The surface we are looking at belongs to a DNA ligase from Streptococcus. An antibody Fv lies across a strand and the loop that follows it, reaching out to neighbouring helices rich in charged side chains.

Here is the target: MFDVAGKVIVITGSLRPMTRQDVIAFLERRGAVVQNYISAQTDILIAGHKQLNLFDPDKRSKKYEAAMSRIAEGQSIIILSEEEFFNMVKESQL

And here is the starting Fv: VH: EVQLVESGGGLVQPGGSLRLSCAASGFTFSDYSMNWVRQAPGKGLEWVSWINGLGNVTYYADSVKGRFTISRDNAKNSLSLQMNSLRDEDTAVYYCARIESDEDNEGLDVWGQGTTVTVSS VL: DIQMTQSPSSVSASVGDRVTITCRASQGIDYALAWYQQKPGKAPKFLIYAADSLVSGVPSRFSGSGSGTDFTLTISSLQPEDFATYYCLQDSNYPWTFGGGTKVEIK

Co-folded model of the target and the binder:
């Protein structure tokens, strides 16, 4: 099970059927700090399903691109996929 | 309609205390992070504090750390700012503001009208 | 803490003019930059998020650009209702910090 306690997390994209607020609440209850944008403090980016612009369907979110840029510069950021996030949710259900 | 209404401002002497309140309506309050932002007379905006939806994580501007405490009561749809050891430089209009966070469009999307705090001898 | 340097502090312009306002961050903030408009006696209004993305309902004459440390807000054709003070905000790191503001005055 991936442990998020004490981690600074940013969310991008859709994680349906969970709302953004549901995702934030889930993470915060497990001790994570959820922030709006990628920073020097960021440990994890959760990359949900991307709702692509009809006119530019290949464009990554700004949060995703910022995370990749910081990784290239040496920052230790884990990119967690939609599947990996929902596996964490399933494993934690009581 | 989404609304935020601040109250509790007033005149206080240096070293005094004051408690600000912000009443929220028209949305599920506990789903949203909340902020206090202040503006001294004739000056720019200054971010003061943030609290998450659950109410267990907080951040503060360096200028207010140790003196101000942000809190929320989700059962009453109320945000609070306890201000202790007030100084002349704390004189400002204080706004509460909600963070929109539905998609990747995060920002301070709803603001109250502000409540005025005056710290004067 | 990240310092935001906003310029100019004021600008005087005519209706129809193109107005450009800049913000510079003391360190890289990627795209974590928002713009707010404030009219006298009113709370700020959210204009732009993520450096260049327009908030729903904001007129298309407003646009933002930049990344890293240098950011710009442009009003392509100034209207009378655009008389206001404009603020940038970095929301990358706590504490969040506003720029000093730019007052736009109509001649």
């Amino acid at each position: 099970m991936f442990d998020v306690a004490g981690k600074v997390i940013v969310i991008t994209g859709s994680l349906r059927p969970m709302t953004r607020q549901d995702v934030i609440a889930f993470l915060e209850r497990r001790g994570a700090v959820v922030q709006n944008y990628i920073s020097a403090q960021t440990d994890i980016l959760i990359a949900g399903h991307k709702q692509l612009n009809l006119f530019d369907p290949d464009k990554r979110s700004k949060k995703y691109e910022a995370a990749m840029s910081r990784i290239a510069e040496g920052q230790s950021i884990i990119i967690l996929s939609e599947e990996e996030f929902f596996n964490m949710v399933k494993e934690s259900q009581l | 309609e989404v609304q935020l209404v601040e109250s509790g401002g007033g005149l206080v002497q240096p070293g005094g205390s004051l408690r600000l309140s912000c009443a929220a309506s028209g949305f599920t309050f506990s789903d949203y992070s909340m902020n206090w932002v202040r503006q001294a007379p004739g000056k720019g905006l200054e971010w003061v504090s943030w609290i998450n939806g659950l109410g267990n994580v907080t951040y503060y501007a360096d200028s207010v750390k140790g003196r101000f405490t942000i809190s929320r009561d989700n059962a009453k749809n109320s945000l609070s700012l306890q201000m202790n050891s007030l100084r002349d430089e704390d004189t400002a209009v204080y706004y509460c503001a909600r963070i929109e966070s539905d998609e990747d469009n995060e920002g301070l999307d709803v603001w109250g009208q502000g409540t005025t705090v005056t710290v004067s001898s | 803490d990240i310092q935001m340097t906003q310029s100019p502090s004021s600008v005087s312009a005519s209706v129809g003019d193109r107005v450009t306002i800049t913000c510079r961050a003391s360190q890289g903030i990627d795209y974590a930059l928002a713009w707010y408009q404030q009219k006298p006696g009113k709370a700020p209004k959210f204009l732009i998020y993520a450096a260049d993305s327009l908030v729903s309902g904001v007129p298309s004459r407003f646009s933002g650009s930049g990344s890293g440390t240098d950011f710009t807000l442009t009003i392509s054709s100034l209207q009378p209702e655009d008389f206001a003070t404009y603020y940038c905000l970095q929301d990358s790191n706590y504490p969040w910090t506003f720029g000093g503001g730019t007052k736009v005055e109509i001649k």

HC and LC mark the binder's heavy and light chains, and numbering runs sequentially along each chain. All the structures and binding effects we discuss come from computation, not measurement. Each step mutates the best design so far, which we call the template.

## Step 1: CDR-L1 and CDR-L3

We begin with LC D30G, S92H and N93I, and the predicted outcome is a large loss of binding. In the template, LC D30 forms a salt bridge with target R70, LC S92 hydrogen-bonds to the backbone of target I38, and LC N93 grazes the same loop. Glycine cannot keep that bridge, and histidine may crowd the loop. But the variant has no reliable pose, and we cannot separate the mutations.

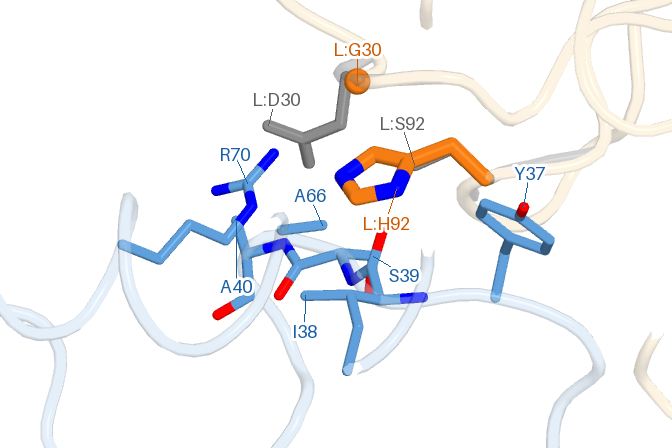
LC S92H and D30G are overlaid on the template's pose near target I38, A66 and R70, with old side chains gray, new ones orange and target residues blue. Dashes in these pictures mark polar contacts in a single prediction; some don't hold up in repeat predictions, and the text doesn't count them.

## Step 2: All three HC loops

As far as predicted binding goes, HC D31G, N52W and D102N together are very detrimental. Beforehand, HC D31 rests against target Q21, HC D102 brushes it, and HC N52 hydrogen-bonds to target E28. Afterwards, placement is uncertain. Replacing a small polar partner of the glutamate with tryptophan is one plausible cause.

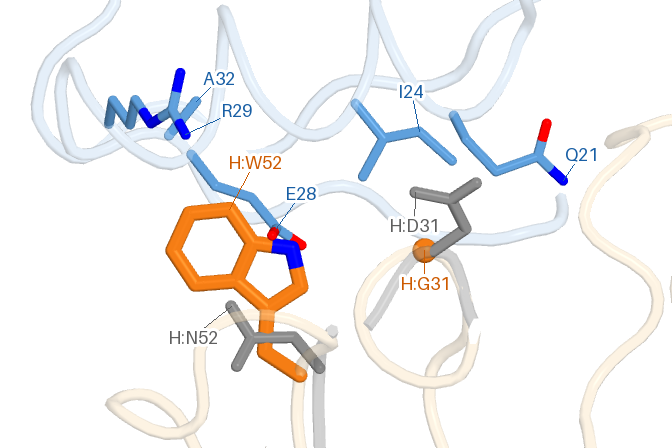
HC N52W and D31G are overlaid on the template's pose near target Q21 and E28.

## Step 3: LC position 31

For LC Y31W, the predicted change in binding is a large increase. Tyrosine lies against target Y37 and K62; tryptophan keeps both and reaches E65, probably because its broader ring covers more surface. Elsewhere, HC Y59 trades packing against target V33 for a hydrogen bond to Q35, and HC S101 loses its bond to target Q21. This becomes our template.

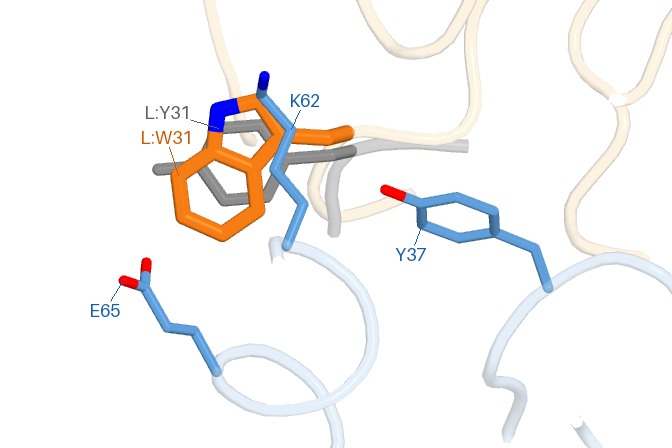
LC Y31W appears with target Y37, K62 and E65.

## Step 4: Methionine in CDR-L1

With LC W31M, the Fv is expected to bind far less avidly than the template. Flexible methionine presumably cannot replace the flat ring against target Y37, K62 and E65, although we have no trustworthy pose to check.

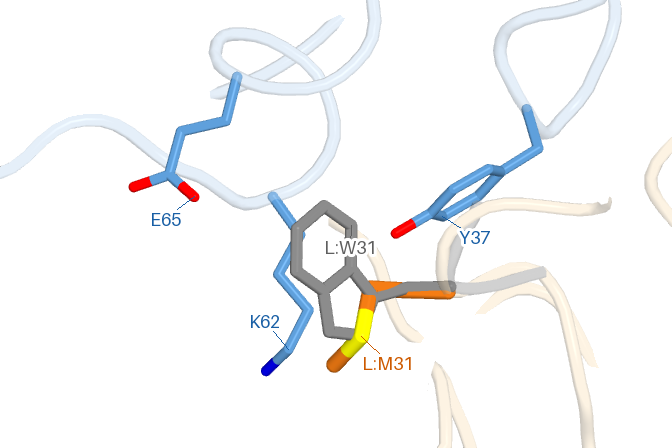
LC W31M is superimposed on the template's pose beside target Y37, K62 and E65.

## Step 5: HC position 101

The HC S101Y variant, set against the template, is a much weaker predicted binder. This CDR-H3 serine only skims target R20, Q21 and I24. The tyrosine variant cannot be placed reliably, and there may be too little room for a ring beside that helix.

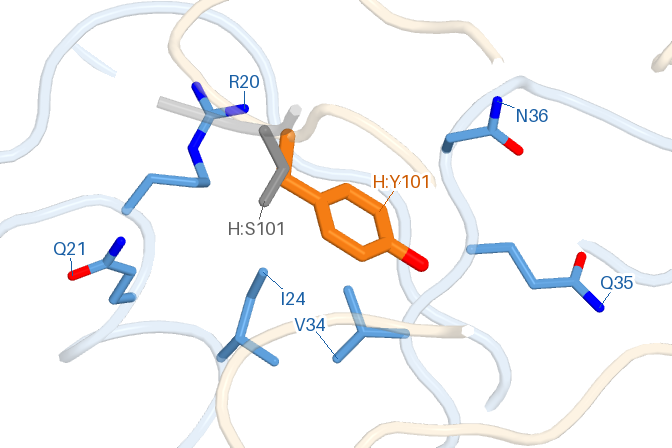
HC S101Y appears near target R20, Q21, I24 and N36.

## Step 6: CDR-H3 and CDR-L1

The computed outcome for HC S101Y and E103S with LC W31Y is a large loss. The template's HC E103 makes a backbone hydrogen bond with target R20, but the new contacts are unresolved. Both tyrosines are already disfavored individually in this setting, so we learn little about HC E103S.

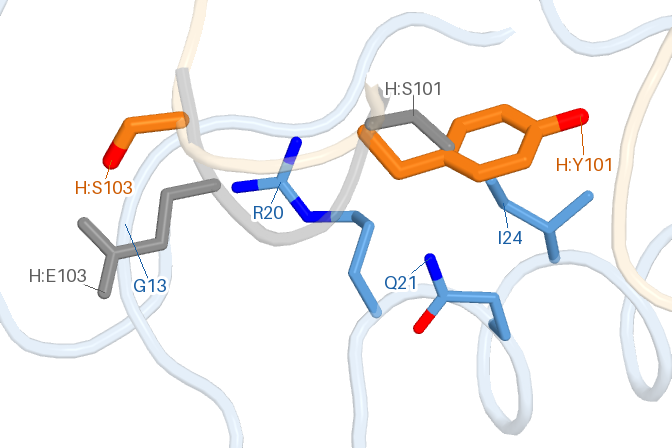
HC S101Y and E103S are overlaid on the template's pose near target R20 and Q21.

## Step 7: HC position 100

For predicted binding, HC E100N is beneficial. Neither side chain keeps steady contact with the target, so the effect looks indirect. HC Y32 gains a hydrogen bond to target Q21, and removing a charge may help the very acidic CDR-H3 settle. We carry this mutation forward with LC Y31W.

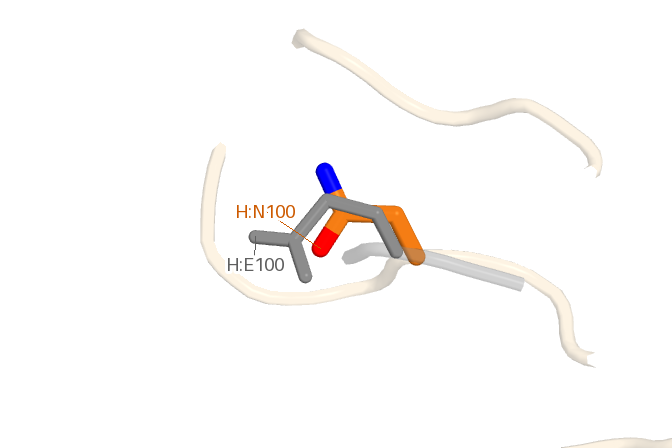
HC E100N is shown with no target residue close enough to draw.

## Step 8: Returning to HC 101

For HC S101Y on this template, the modelled change in binding is a steep decrease. Again, serine's light touch on target R20, Q21 and I24 gives way to an uncertain pose. The neighbouring asparagine apparently makes the ring no easier to accommodate.

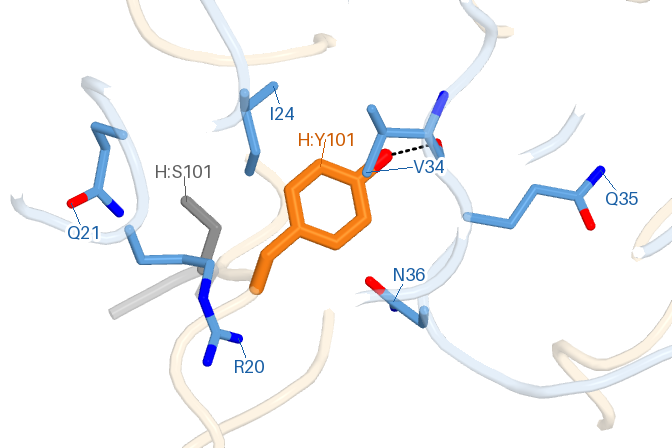
HC S101Y is drawn with target R20, Q21, I24 and N36.

## Step 9: HC position 102

With HC D102N, the Fv is predicted to bind about as avidly as the template. Both side chains hydrogen-bond to target Q21, whose neutral amide needs no charged partner. This also suggests that the other mutations drive the loss in step 2. The template keeps aspartate.

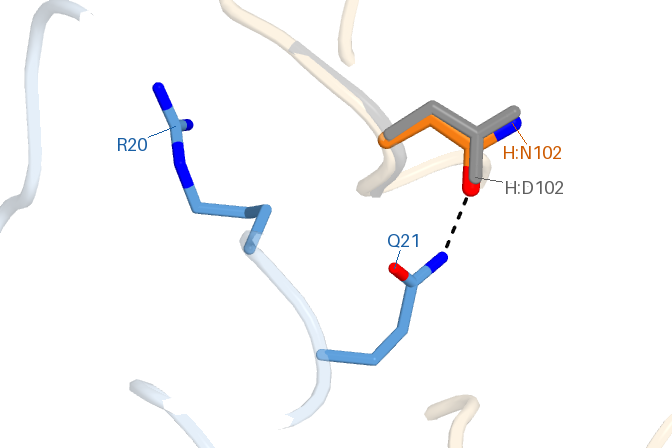
HC D102N sits beside target R20 and Q21.

## Step 10: Two aspartates and a tryptophan

The variant combining HC D31I and D104E with LC W31M is a far weaker predicted binder. In the template, HC D31 meets target Q21, while HC D104 hydrogen-bonds to target T12 and forms salt bridges with R20 and K63. Glutamate's extra length could disturb that network. However, no dependable pose emerges, and LC W31M is already costly alone.

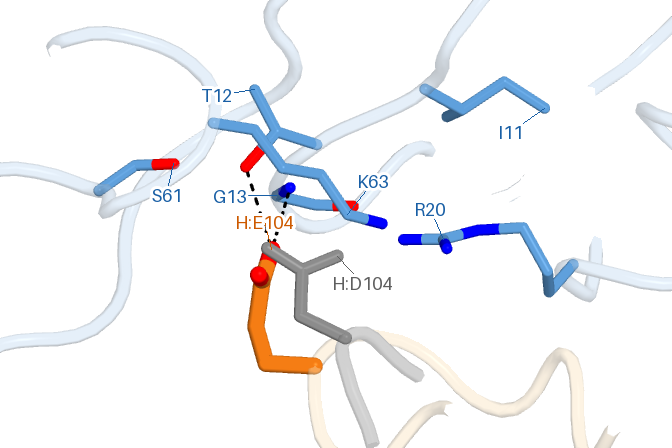
HC D104E is shown among target T12, R20 and K63.

## Step 11: HC's partner loop, CDR-L3

The predicted outcome for LC W96H is a wash. Tryptophan only grazes target N36, and histidine makes no lasting contact, while LC W31 picks up target A66. This large ring seems to contribute little here. The template stays unchanged.

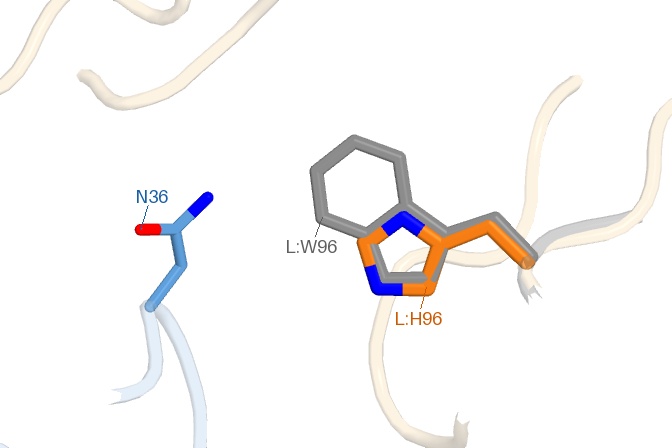
LC W96H appears next to target N36.

## Step 12: CDR-H2 and two LC loops

As far as modelled binding goes, HC Y59L with LC G28Q and W96Y is strongly detrimental. Leucine cannot make the hydrogen bond from HC Y59 to target Q35. LC G28 and W96 only brush target R70 and N36, respectively, though replacing glycine could strain its loop. Without a credible new pose, the cause remains open.

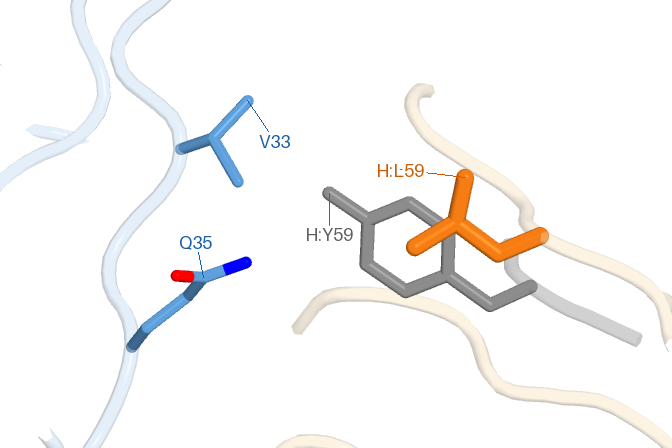
HC Y59L is drawn beside target V33 and Q35.

## Step 13: Three acidic residues

For HC E103S and D104Y with LC D30E, the computed change in binding is a large decrease. The HC mutations strip negative charge from beside target R20 and K63, and the LC mutation lengthens the partner of target R70. Disrupted salt bridges are a reasonable guess, but the new arrangement is unclear.

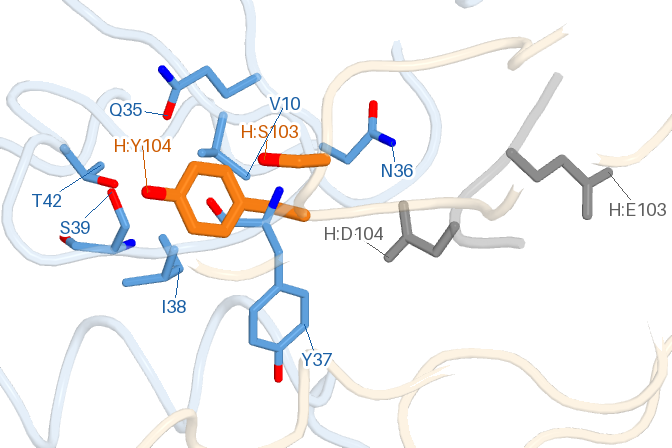
HC D104Y and E103S are overlaid on the template's pose, with target Q35, N36 and Y37 among the residues drawn.

## Step 14: HC position 52

With HC N52Y, we expect much less avid binding than with the template. This CDR-H2 asparagine nestles against target E28, whereas the tyrosine variant finds no convincing fit. Together with the tryptophan in step 2, that suggests limited space.

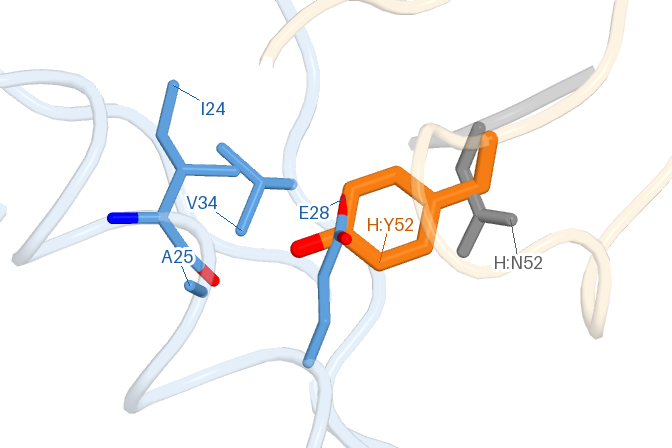
HC N52Y is superimposed on the template's pose near target I24, A25 and E28.

## Step 15: Leucine at HC 101

The HC S101L variant is a much weaker predicted binder than the template. Leucine does pack against target Q21, which serine only skims, but HC D102 loses its hydrogen bond to that glutamine. The added hydrophobic contact appears to displace a more useful polar one.

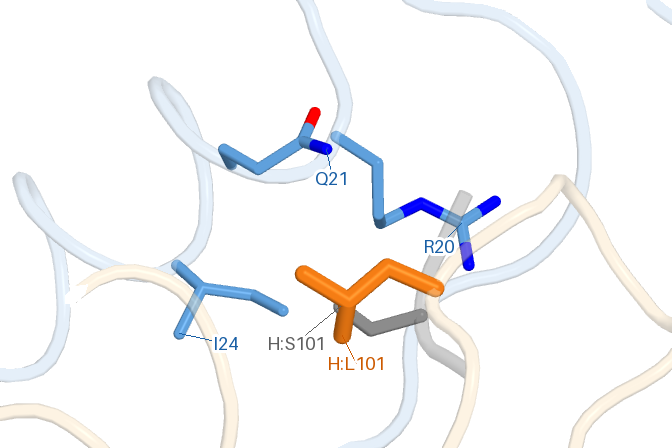
HC S101L appears with target R20, Q21 and I24.

## Step 16: Phenylalanine at HC 101

The modelled outcome for HC S101F is a heavy loss. As with tyrosine, serine's glancing contacts give way to an unreliable pose. Phenylalanine has no hydroxyl, so bulk is the likelier problem shared by all three replacements.

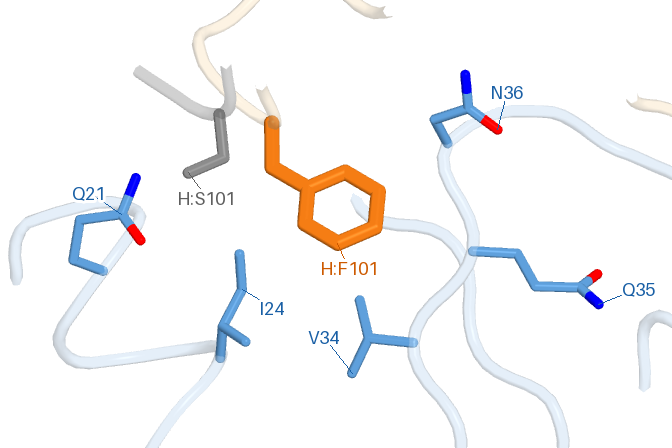
HC S101F is shown near target Q21, I24 and N36.

## Step 17: CDR-H3, CDR-L1 and CDR-L3

For predicted binding, HC I99L with LC W31Y and D91E is beneficial. LC E91 packs against target Y37, which the shorter aspartate hardly reaches. LC Y31 keeps target K62 but gives up E65 and a backbone hydrogen bond with Y37. HC L99, like isoleucine, just grazes target N36.

CDR-H3 also rearranges its contacts. HC N100 and S101 gain hydrogen bonds to target N36, and HC S101 replaces HC E103 in making a backbone bond with target R20. The bonds from HC Y32 to target Q21 and from HC D104 to target T12 disappear. We carry all three mutations forward, without being able to credit any one.

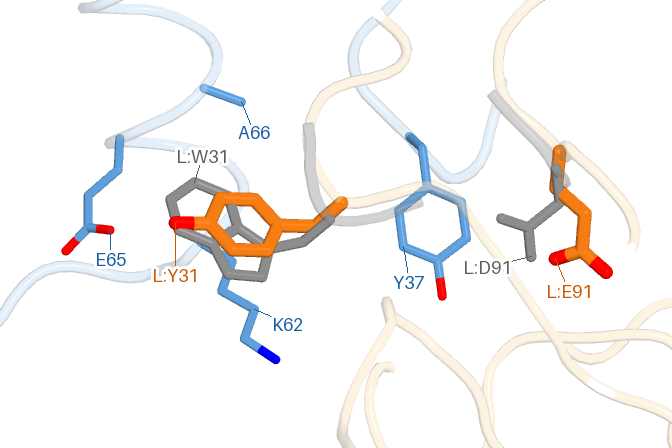
LC W31Y and D91E appear with target Y37, K62, E65 and A66.

## Step 18: HC position 31

For HC D31S, the predicted change in binding is essentially none. Both residues rest against target Q21, so this CDR-H1 contact seems not to need a charge. The template keeps aspartate.

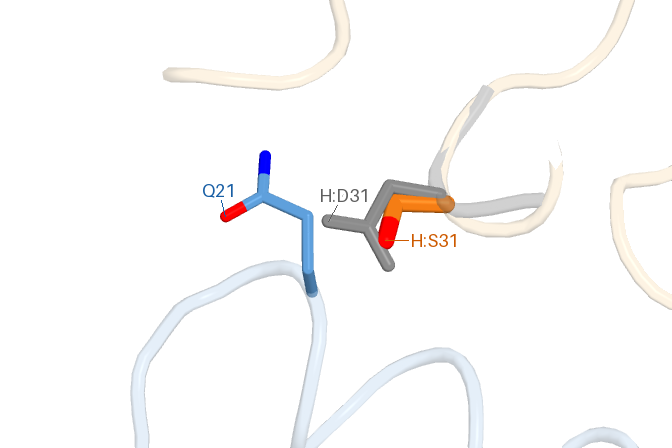
HC D31S sits beside target Q21.

## What this surface asks for

The best design comes from step 17 and is predicted to bind far better than the start, with a confidently modelled interface. It carries HC I99L, HC E100N and LC D91E, with LC position 31 back at tyrosine.

Here is its sequence: VH: EVQLVESGGGLVQPGGSLRLSCAASGFTFSDYSMNWVRQAPGKGLEWVSWINGLGNVTYYADSVKGRFTISRDNAKNSLSLQMNSLRDEDTAVYYCARLNSDEDNEGLDVWGQGTTVTVSS VL: DIQMTQSPSSVSASVGDRVTITCRASQGIDYALAWYQQKPGKAPKFLIYAADSLVSGVPSRFSGSGSGTDFTLTISSLQPEDFATYYCLQESNYPWTFGGGTKVEIK

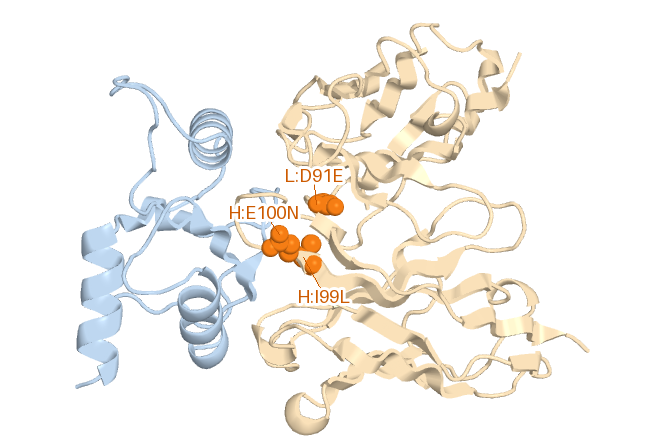
The final complex shows the target in pale blue, the binder in pale orange and side chains that differ from the start as orange spheres.

The predictions favor acidic side chains facing the target's basic ones. LC D30 pairs with target R70, LC D52 with target K62, and HC E106 with target K63. In the final model, HC E103 takes over from HC D104 at target T12, R20 and K63. At HC 100, which forms no such bridge, neutral asparagine is preferred.

They also favor close packing around target Y37, supplied by LC A32, A50 and E91, and an aromatic ring at LC 31 against target K62. Tryptophan beats tyrosine in the isolated comparison, though tyrosine serves in the best design. HC Y59 and LC Y94 cover the target strand at V33 and Q35, while HC D31S, HC D102N and LC W96H are each tolerated.

Finally, the predictions favor keeping HC S101 and N52 small and polar. They argue against bulk at either position, against methionine at LC 31 and, less certainly, against removing the acids that form salt bridges.